# Tuning a nanobody against Golgi phosphoprotein 3

The target is Golgi phosphoprotein 3 (GPP34) from Streptosporangiaceae: MHDNSTGRIRLHARLAGLGLAAAILGELMLTGRTTVGLAAGQIRLVVLDTTPPEDALVRTALGHIIAEPSHRFHTWLQFFARTALADVAARMTAEGLLRPPGGRLSRRQAPADVNVAAWPGGRVNLAIQRGERLNVQDSVLLGLLVATGGNRLVLWEQSPKYFADSIAALPAPLRELIAQTEAAVGDSIISRR

The starting nanobody, numbered sequentially like the target: EVQLVESGGGLVQPGGSLRLSCAASGFTISTYDMAWFRQAPGKEREFVAESFWTGVTKYGASVVGRFTMSRDDSKNTVYLQMNSLRAEDTAVYYCAASNGVTVREAADYWGQGTLVTVSS

Predicted complex (target, then binder):
């Protein structure tokens, strides 16, 4: 059965998972644990610092990268995307930021609820409204929201120039993160059929 | 126009110290990976130090513990403090910057270099 709403829900969950996985990888870059490198024409994550991060999800991601450092960036993004939505939703439910999933027939949080709760919508929306410059962290999070379409759920205004200017001001590893996320989103849309 | 201008090189005795500066213009160093390299006569260019835009620093094995790299974003300048200098530290020292993947692989900008001579 090709229920458009069921297919739309699975695609939104996939895109939300990609955005959250990319945010975890972005945190590793922001805290100096990894950067982006080029080896044999392939974009890869390079470990700079093995000090465990405080965040358990980020710490687990770093552990995987340390153990198998030769994978392409795209491979890591897809790997973490498989579980990122569920893992973030479970943590936020345990912290009281989301209500538990409804009933035993609904084993997953709605992607919209997780996106609203997981992203810094309030401060980003106020900055856009006031024409204020975002810091590096919020700029990369904005870029990931835009790359995955989550901006339509989280942001009051759609301001393409503001988005583009914020992304262009980022350090190159974070711009590459956003570009890789956009490519992965494109792949997911094509495979939706 | 982008420029990196090194300064502070000179003649120093073994065991001495020097501080190199690299002033950047045409871009803001705060979002760049910055690095120092050196090249002695007849040798390949050698990695000395790098400072990632996050503030993480890395050093070449031959200089770790003796050299310290730092940034001053307000002056758009990076520094290399060189202590306990040895004759083998004699080289032209180059500043480099990358807005790409890594400065060690493919620097976008290079300075013209400053000569450091360590001689007794």
């Amino acid at each position: 059965m090709h229920d458009n709403s069921t297919g739309r829900i699975r695609l939104h969950a996939r895109l939300a998972g990609l955005g959250l996985a990319a945010a975890i990888l972005g945190e590793l870059m922001l805290t100096g644990r990894t950067t982006v490198g080029l080896a044999a024409g392939q974009i890869r994550l390079v470990v700079l610092d093995t000090t465990p991060p405080e965040d358990a999800l980020v710490r687990t991601a770093l552990g995987h990268i340390i153990a198998e450092p030769s994978h392409r960036f795209h491979t890591w993004l897809q790997f973490f995307a498989r579980t990122a939505l569920a893992d973030v939703a479970a943590r936020m439910t345990a912290e009281g930021l989301l209500r538990p999933p409804g009933g035993r027939l609904s084993r997953r949080q709605a992607p919209a609820d997780v996106n609203v709760a997981a992203w810094p919508g309030g401060r980003v929306n106020l900055a856009i409204q006031r024409g204020e410059r975002l810091n590096v962290q919020d700029s990369v999070l904005l870029g990931l929201l835009v790359a995955t379409g989550g901006n339509r759920l989280v942001l009051w205004e759609q301001s393409p120039k503001y988005f583009a200017d914020s992304i262009a001001a980022l350090p190159a590893p974070l711009r590459e993160l956003i570009a890789q996320t956009e490519a992965a989103v494109g792949d997911s849309i094509i495979s939706r059929r | 126009e982008v420029q990196l201008v090194e300064s502070g090189g000179g003649l120093v005795q073994p065991g001495g110290s020097l501080r190199l500066s690299c002033a950047a213009s045409g871009f803001t160093i705060s979002t760049y990976d910055m690095a120092w390299f050196r090249q002695a006569p007849g040798k390949e260019r050698e990695f000395v130090a790098e400072s990632f835009w996050t503030g993480v620093t890395k050093y070449g094995a031959s200089v770790v513990g003796r050299f310290t790299m730092s940034r001053d974003d307000s002056k758009n300048t990076v520094y290399l403090q060189m202590n306990s200098l040895r004759a083998e530290d004699t080289a032209v020292y180059y500043c480099a910057a990358s807005n790409g993947v890594t400065v060690r692989e493919a620097a976008d900008y290079w300075g013209q270099g400053t000569l450091v001579t360590v001689s007794s």

The structures and binding effects here are model predictions, so experiments might tell a different story.

## Trial 1: T31→N

Does T31→N, in the binder's CDR1, enhance affinity, reduce it or leave it alone? It reduces predicted affinity. Asparagine is more polar than threonine, but neither version docks reliably, so no contact explains the drop. The starting design remains the running best.

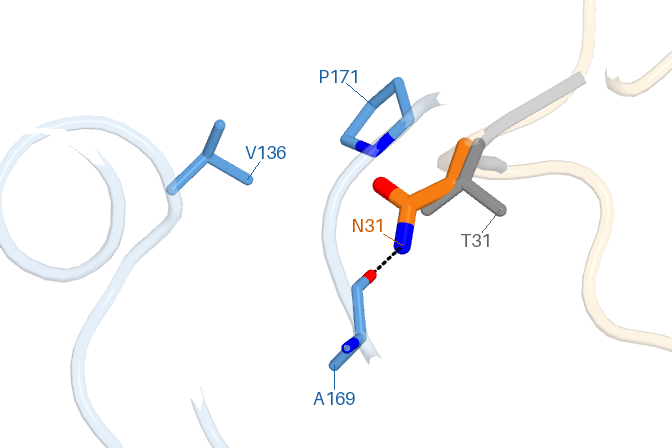
T31→N near target V136, A169 and P171, with the old side chain gray, the new one orange and target residues blue. The close-ups each come from a single predicted structure, whose polar contacts are dashed; the text follows the consensus of the predictions, so the two can differ.

## Trial 2: T54→V + V56→F

Does T54→V + V56→F loosen the binder's hold? Yes, the modelled hold weakens. Both mutations make CDR2 greasier, removing a hydroxyl and adding an aromatic ring. The binder still has no settled placement, and neither mutation can be blamed alone.

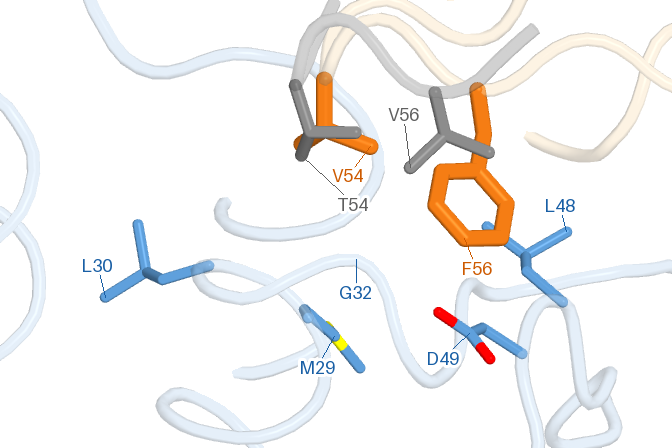
T54→V + V56→F with target M29, L30, G32, L48 and D49.

## Trial 3: K58→Y + N99→Y

Is K58→Y + N99→Y a gain, a loss or neutral for binding? A predicted loss. Tyrosines replace a positive charge in CDR2 and a small amide in CDR3. The docking stays uncertain, leaving the cause open.

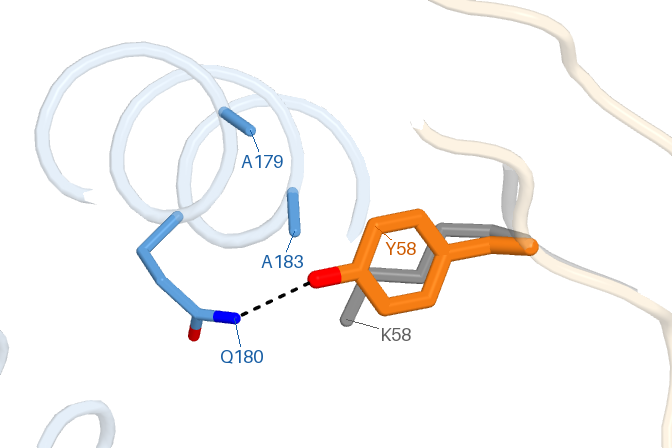
K58→Y near target A179, Q180 and A183, with the old binder laid onto the new pose.

## Trial 4: D33→N

Is the binder worse after D33→N than the running best? Yes, it is predicted to bind worse. The mutation removes a negative charge from CDR1 with little change in shape. There are no dependable contacts to compare.

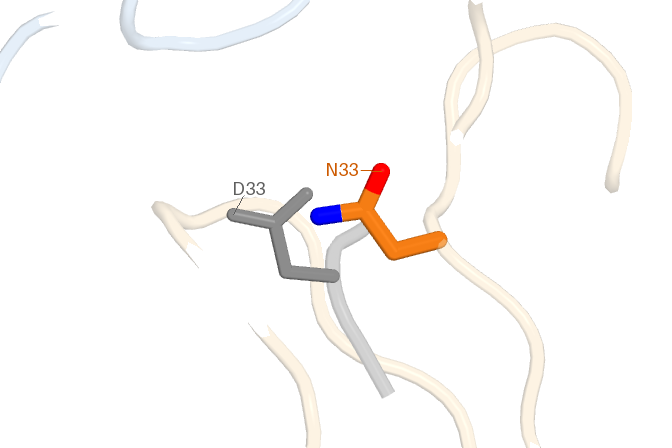
D33→N, with no target residue close enough to draw.

## Trial 5: F52→R + G100→S

What does F52→R + G100→S do to affinity? It lowers it in the model. CDR2 trades an aromatic ring for a positive charge, while CDR3 trades a flexible glycine for a small polar residue. With the pose unresolved, the loss has no clear structural explanation.

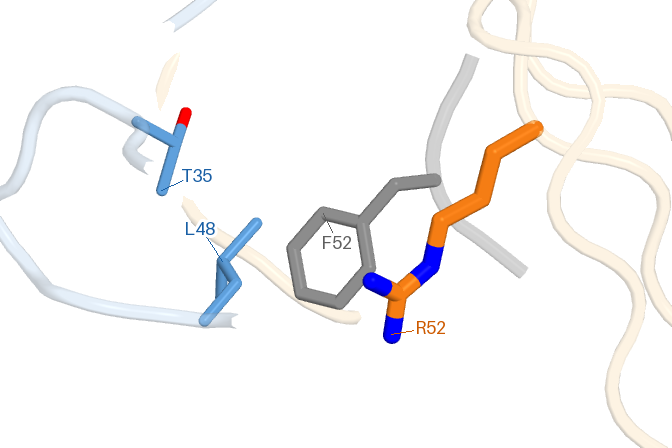
F52→R with target T35 and L48.

## Trial 6: F52→I + V56→N

Is F52→I + V56→N affinity-enhancing, affinity-reducing or neutral? Affinity-reducing, by prediction. CDR2 gives up nonpolar surface at both positions. That could matter for packing, but again neither design has a trustworthy pose in which to check.

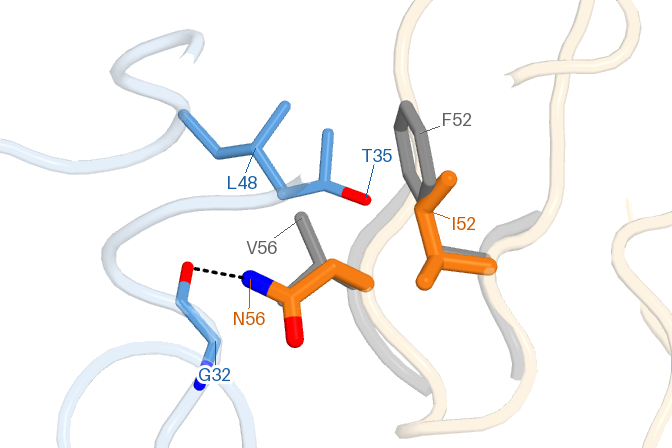
F52→I + V56→N with target G32, T35 and L48.

## Trial 7: T102→I

Does T102→I weaken the grip on the target? No, the predicted grip is about the same. Isoleucine keeps threonine's branched shape in CDR3 and drops its hydroxyl. The binding mode stays undefined, and the starting design is still the running best.

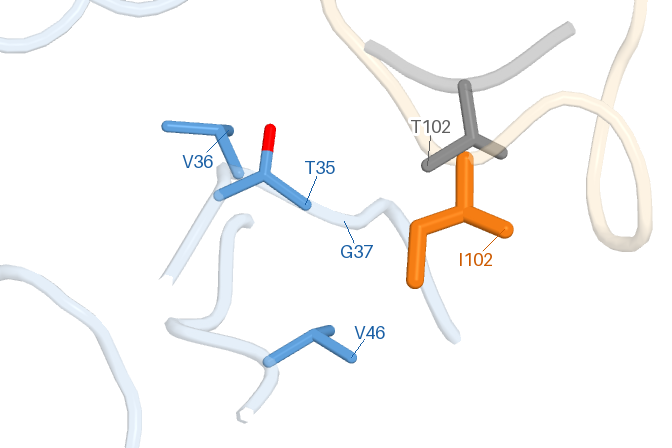
T102→I with target T35, V36, G37 and V46.

## Trial 8: G100→L + E105→D

Does G100→L + E105→D count as a gain, a loss or neither? A predicted gain, and the binder now docks convincingly. In CDR3, where glycine offered no side chain, L100 rests against target V36, A172 and P173. D105, a shorter acid than the glutamate it replaces, makes no lasting contact here.

Leucine suits this nonpolar patch between a strand and a helix, so it plausibly supplies an anchor. The two mutations are not tested separately, though, and both enter the running best.

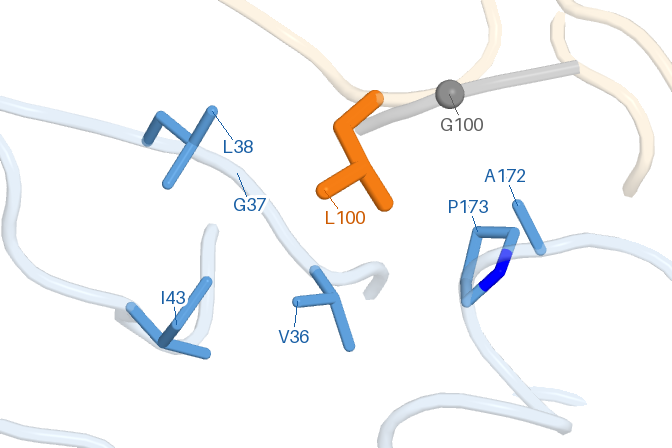
G100→L with target V36, G37, L38, I43, A172 and P173.

## Trial 9: N99→V + V103→Y

Does N99→V + V103→Y leave a poorer binder than the running best? Yes, computed binding is worse. Before the change, CDR3's N99 lies against target A172 and its V103 against target A39. Afterward, the pose becomes uncertain. Branched valine might reshape the loop, or tyrosine might be too bulky, but this trial cannot separate the two.

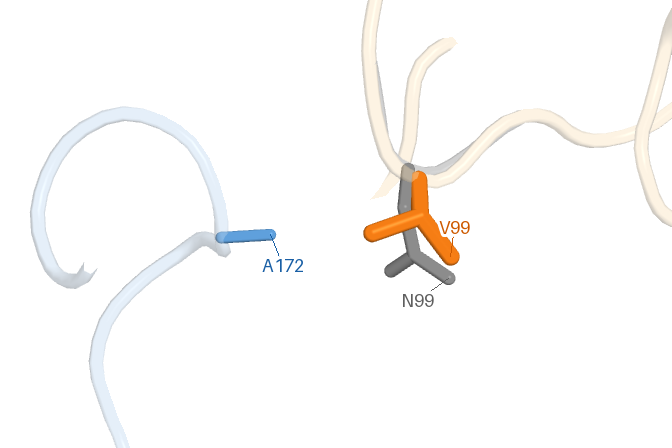
N99→V with target A172.

## Trial 10: F52→Y + W53→D

How does affinity respond to F52→Y + W53→D? It falls sharply in the prediction. In the running best, CDR2's F52 leans on target L48, while W53 covers target M29, P171, P173 and L174 and hydrogen-bonds to target T35. The variant loses that well-defined pose.

A small, charged aspartate is a poor substitute for a broad ring on a nonpolar surface. That makes it the likelier culprit, although the hydroxyl added at position 52 may contribute.

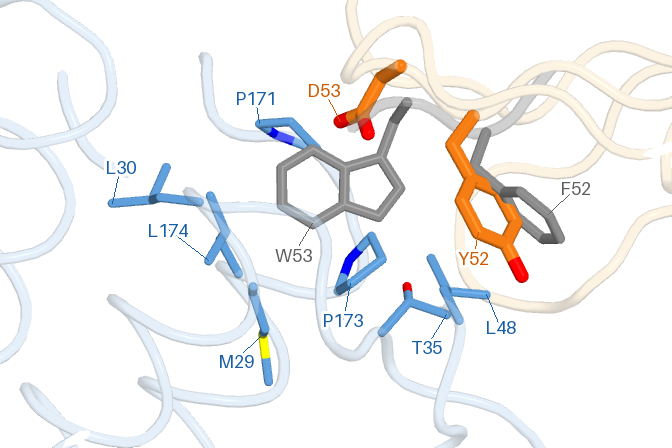
F52→Y + W53→D laid onto the earlier pose, with target M29, L30, T35, L48, P171, P173 and L174.

## Trial 11: T57→I

Does T57→I enhance affinity, reduce it or prove neutral? It is neutral in the model. Neither residue at this CDR2 position keeps in touch with the target, so the extra nonpolar surface probably has nothing to bury itself against. T57 stays.

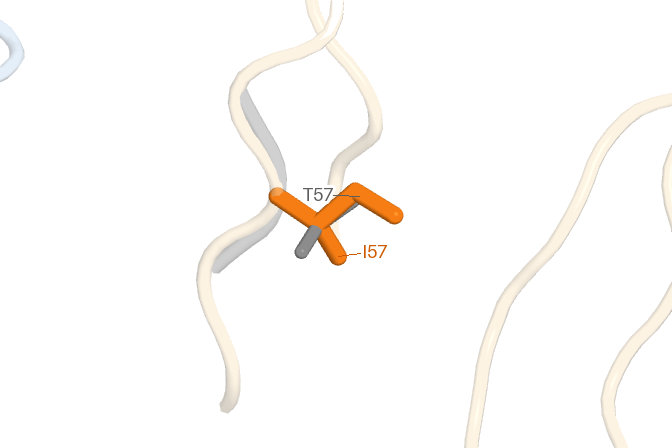
T57→I, with no target residue within drawing range.

## Trial 12: D33→N

Does D33→N, made on the current running best, weaken the hold? No, the predicted hold becomes much firmer, and the mutation is kept. Neither the aspartate nor the asparagine has a steady target contact, but the interface shifts elsewhere. The binder's F52 gains packing against target T35, L100 against target E176 and V101 against target V36. Meanwhile, the binder's W53 loses target M29 and its hydrogen bond to T35, and T54 slips off target G32.

Removing the charge may help the loops settle against a largely nonpolar surface. The same mutation lost in trial 4, before G100→L + E105→D, so its value appears to depend on the surrounding design.

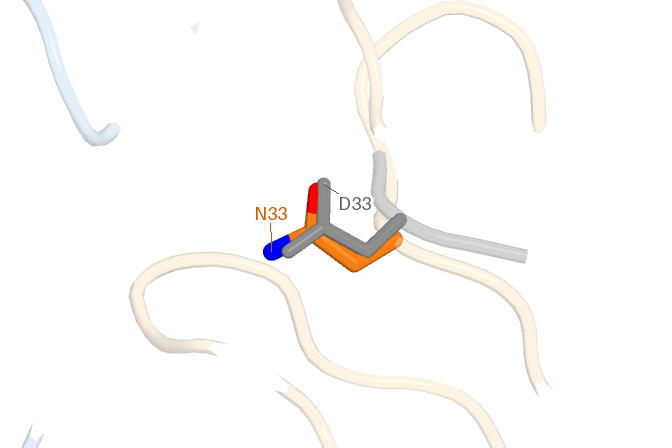
D33→N in the updated binder, with no target residue near enough to show.

## Trial 13: W53→R

Is W53→R a gain, a loss or a wash? A large predicted loss. The binder's tryptophan spreads across target L30, P171, P173 and L174, and with arginine the docking becomes unreliable. This single mutation isolates the importance of W53. Aromatic rings stack well against prolines, and neither a flexible positive side chain nor the acid of trial 10 seems able to stand in.

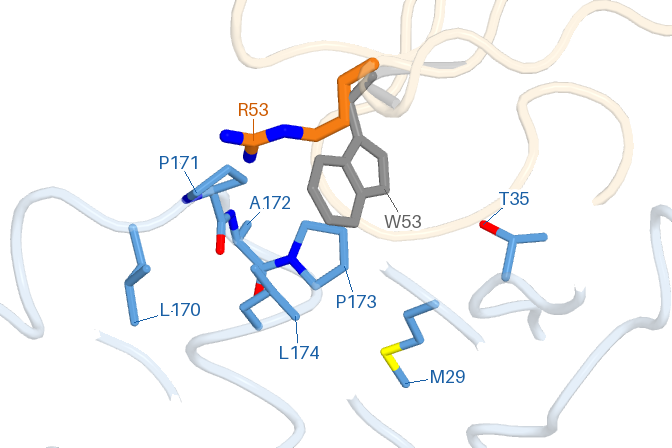
W53→R laid onto the earlier pose, with target M29, T35, L170, P171, A172, P173 and L174.

## Trial 14: A106→I

Is the binder worse off with A106→I? No, it is expected to bind about the same. Alanine and isoleucine at this CDR3 position both just graze target L38, so the added bulk buys little. Elsewhere, the binder's W53 recovers target M29 and the T35 hydrogen bond, and T54 returns to target G32, but K58 loses its hydrogen bond to the target's L48 backbone. These shifts may offset one another, and A106 stays.

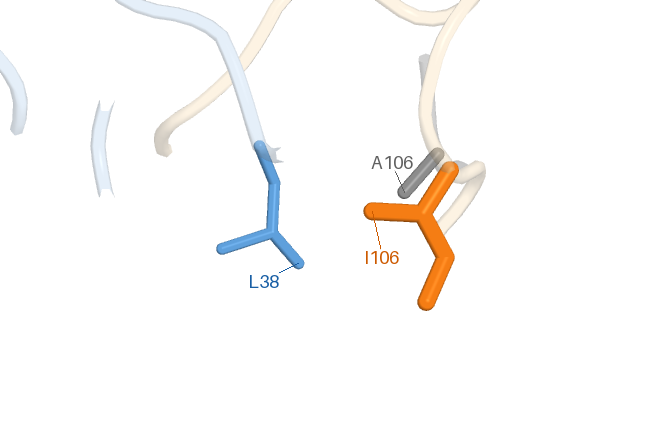
A106→I with target L38.

## Trial 15: T54→N

What does T54→N do to affinity? It raises predicted affinity and joins the running best. The CDR2 threonine only brushes target M29, L30 and G32, whereas asparagine hydrogen-bonds to the backbone of target M29 and T34. Its amide extends farther than threonine's hydroxyl, which probably brings those groups within reach.

The binder's W53 also regains target M29 and the T35 hydrogen bond. Those returned in trial 14 without a net benefit, making the new backbone bonds the more likely explanation.

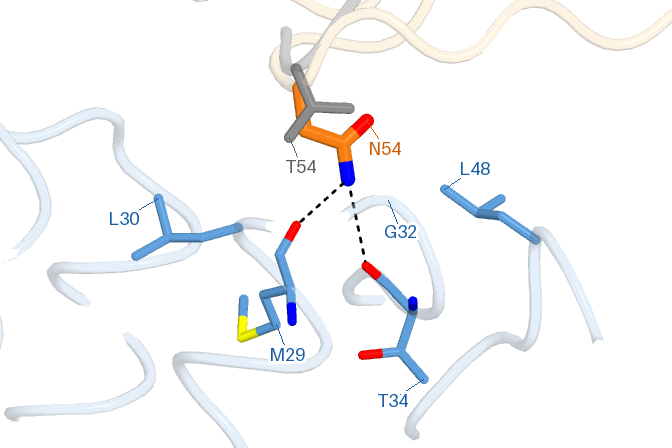
T54→N with target M29, L30, G32, T34 and L48.

## Trial 16: K58→T

Is K58→T enhancing, reducing or neutral for affinity? Neutral, as modelled. The CDR2 lysine hydrogen-bonds to the backbone of target L48, while the shorter threonine makes only glancing contact with that residue. The bond apparently adds little, perhaps because water can replace it. K58 stays.

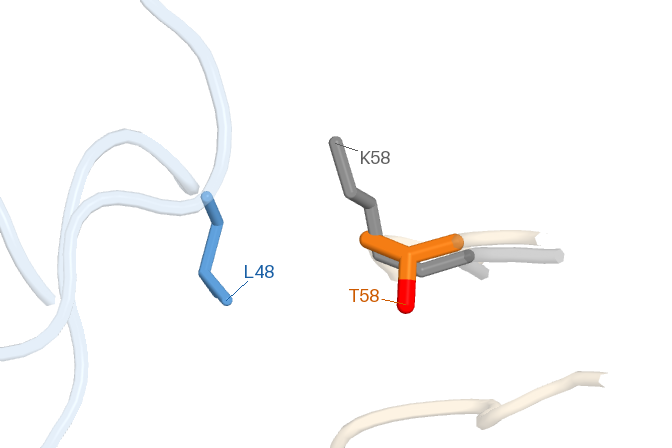
K58→T with target L48.

## What the target wants

The best design carries D33→N + T54→N + G100→L + E105→D. It has a well-defined modelled interface and is predicted to bind far better than the starting nanobody.

Its sequence: EVQLVESGGGLVQPGGSLRLSCAASGFTISTYNMAWFRQAPGKEREFVAESFWNGVTKYGASVVGRFTMSRDDSKNTVYLQMNSLRAEDTAVYYCAASNLVTVRDAADYWGQGTLVTVSS

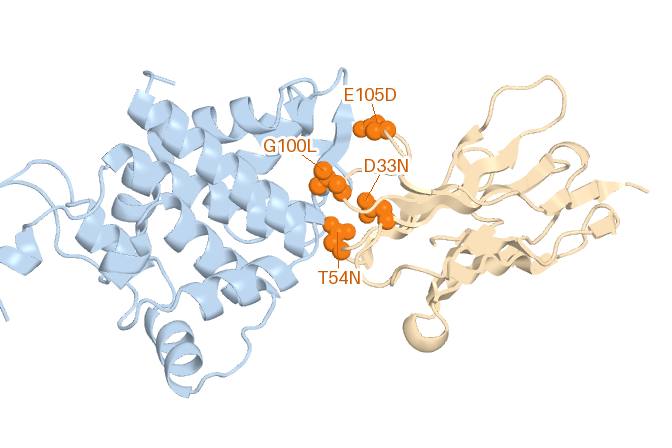
The final complex, with the target pale blue, the binder pale orange and side chains that differ from the start as orange spheres.

In the binder's CDR2, the predictions favor a large aromatic at position 53, where tryptophan covers target M29, P171, P173 and L174 and hydrogen-bonds to T35. Next door, position 54 does best with an amide that reaches the backbone of target M29 and T34. Nonpolar F52 and V56 flank them, both against target L48, and CDR1's T31 rests on target P171.

In CDR3, the favored design has nonpolar side chains at 100 and 101, with leucine against target V36, A172 and E176 and valine along target V36, G37 and L38. The binder's T102 pairs backbone to backbone with target V36, a contact that needs no particular side chain. In the final model, its D105 hydrogen-bonds to the target's L38 backbone and forms a salt bridge with target R44, though that mutation's own contribution is untested.

Once this CDR3 is in place, the predictions prefer neutral asparagine to aspartate at binder position 33. They show no reward for extra nonpolar bulk at 57 or 106, and little cost to shortening 58. Above all, they argue against replacing the binder's W53 with a charged residue.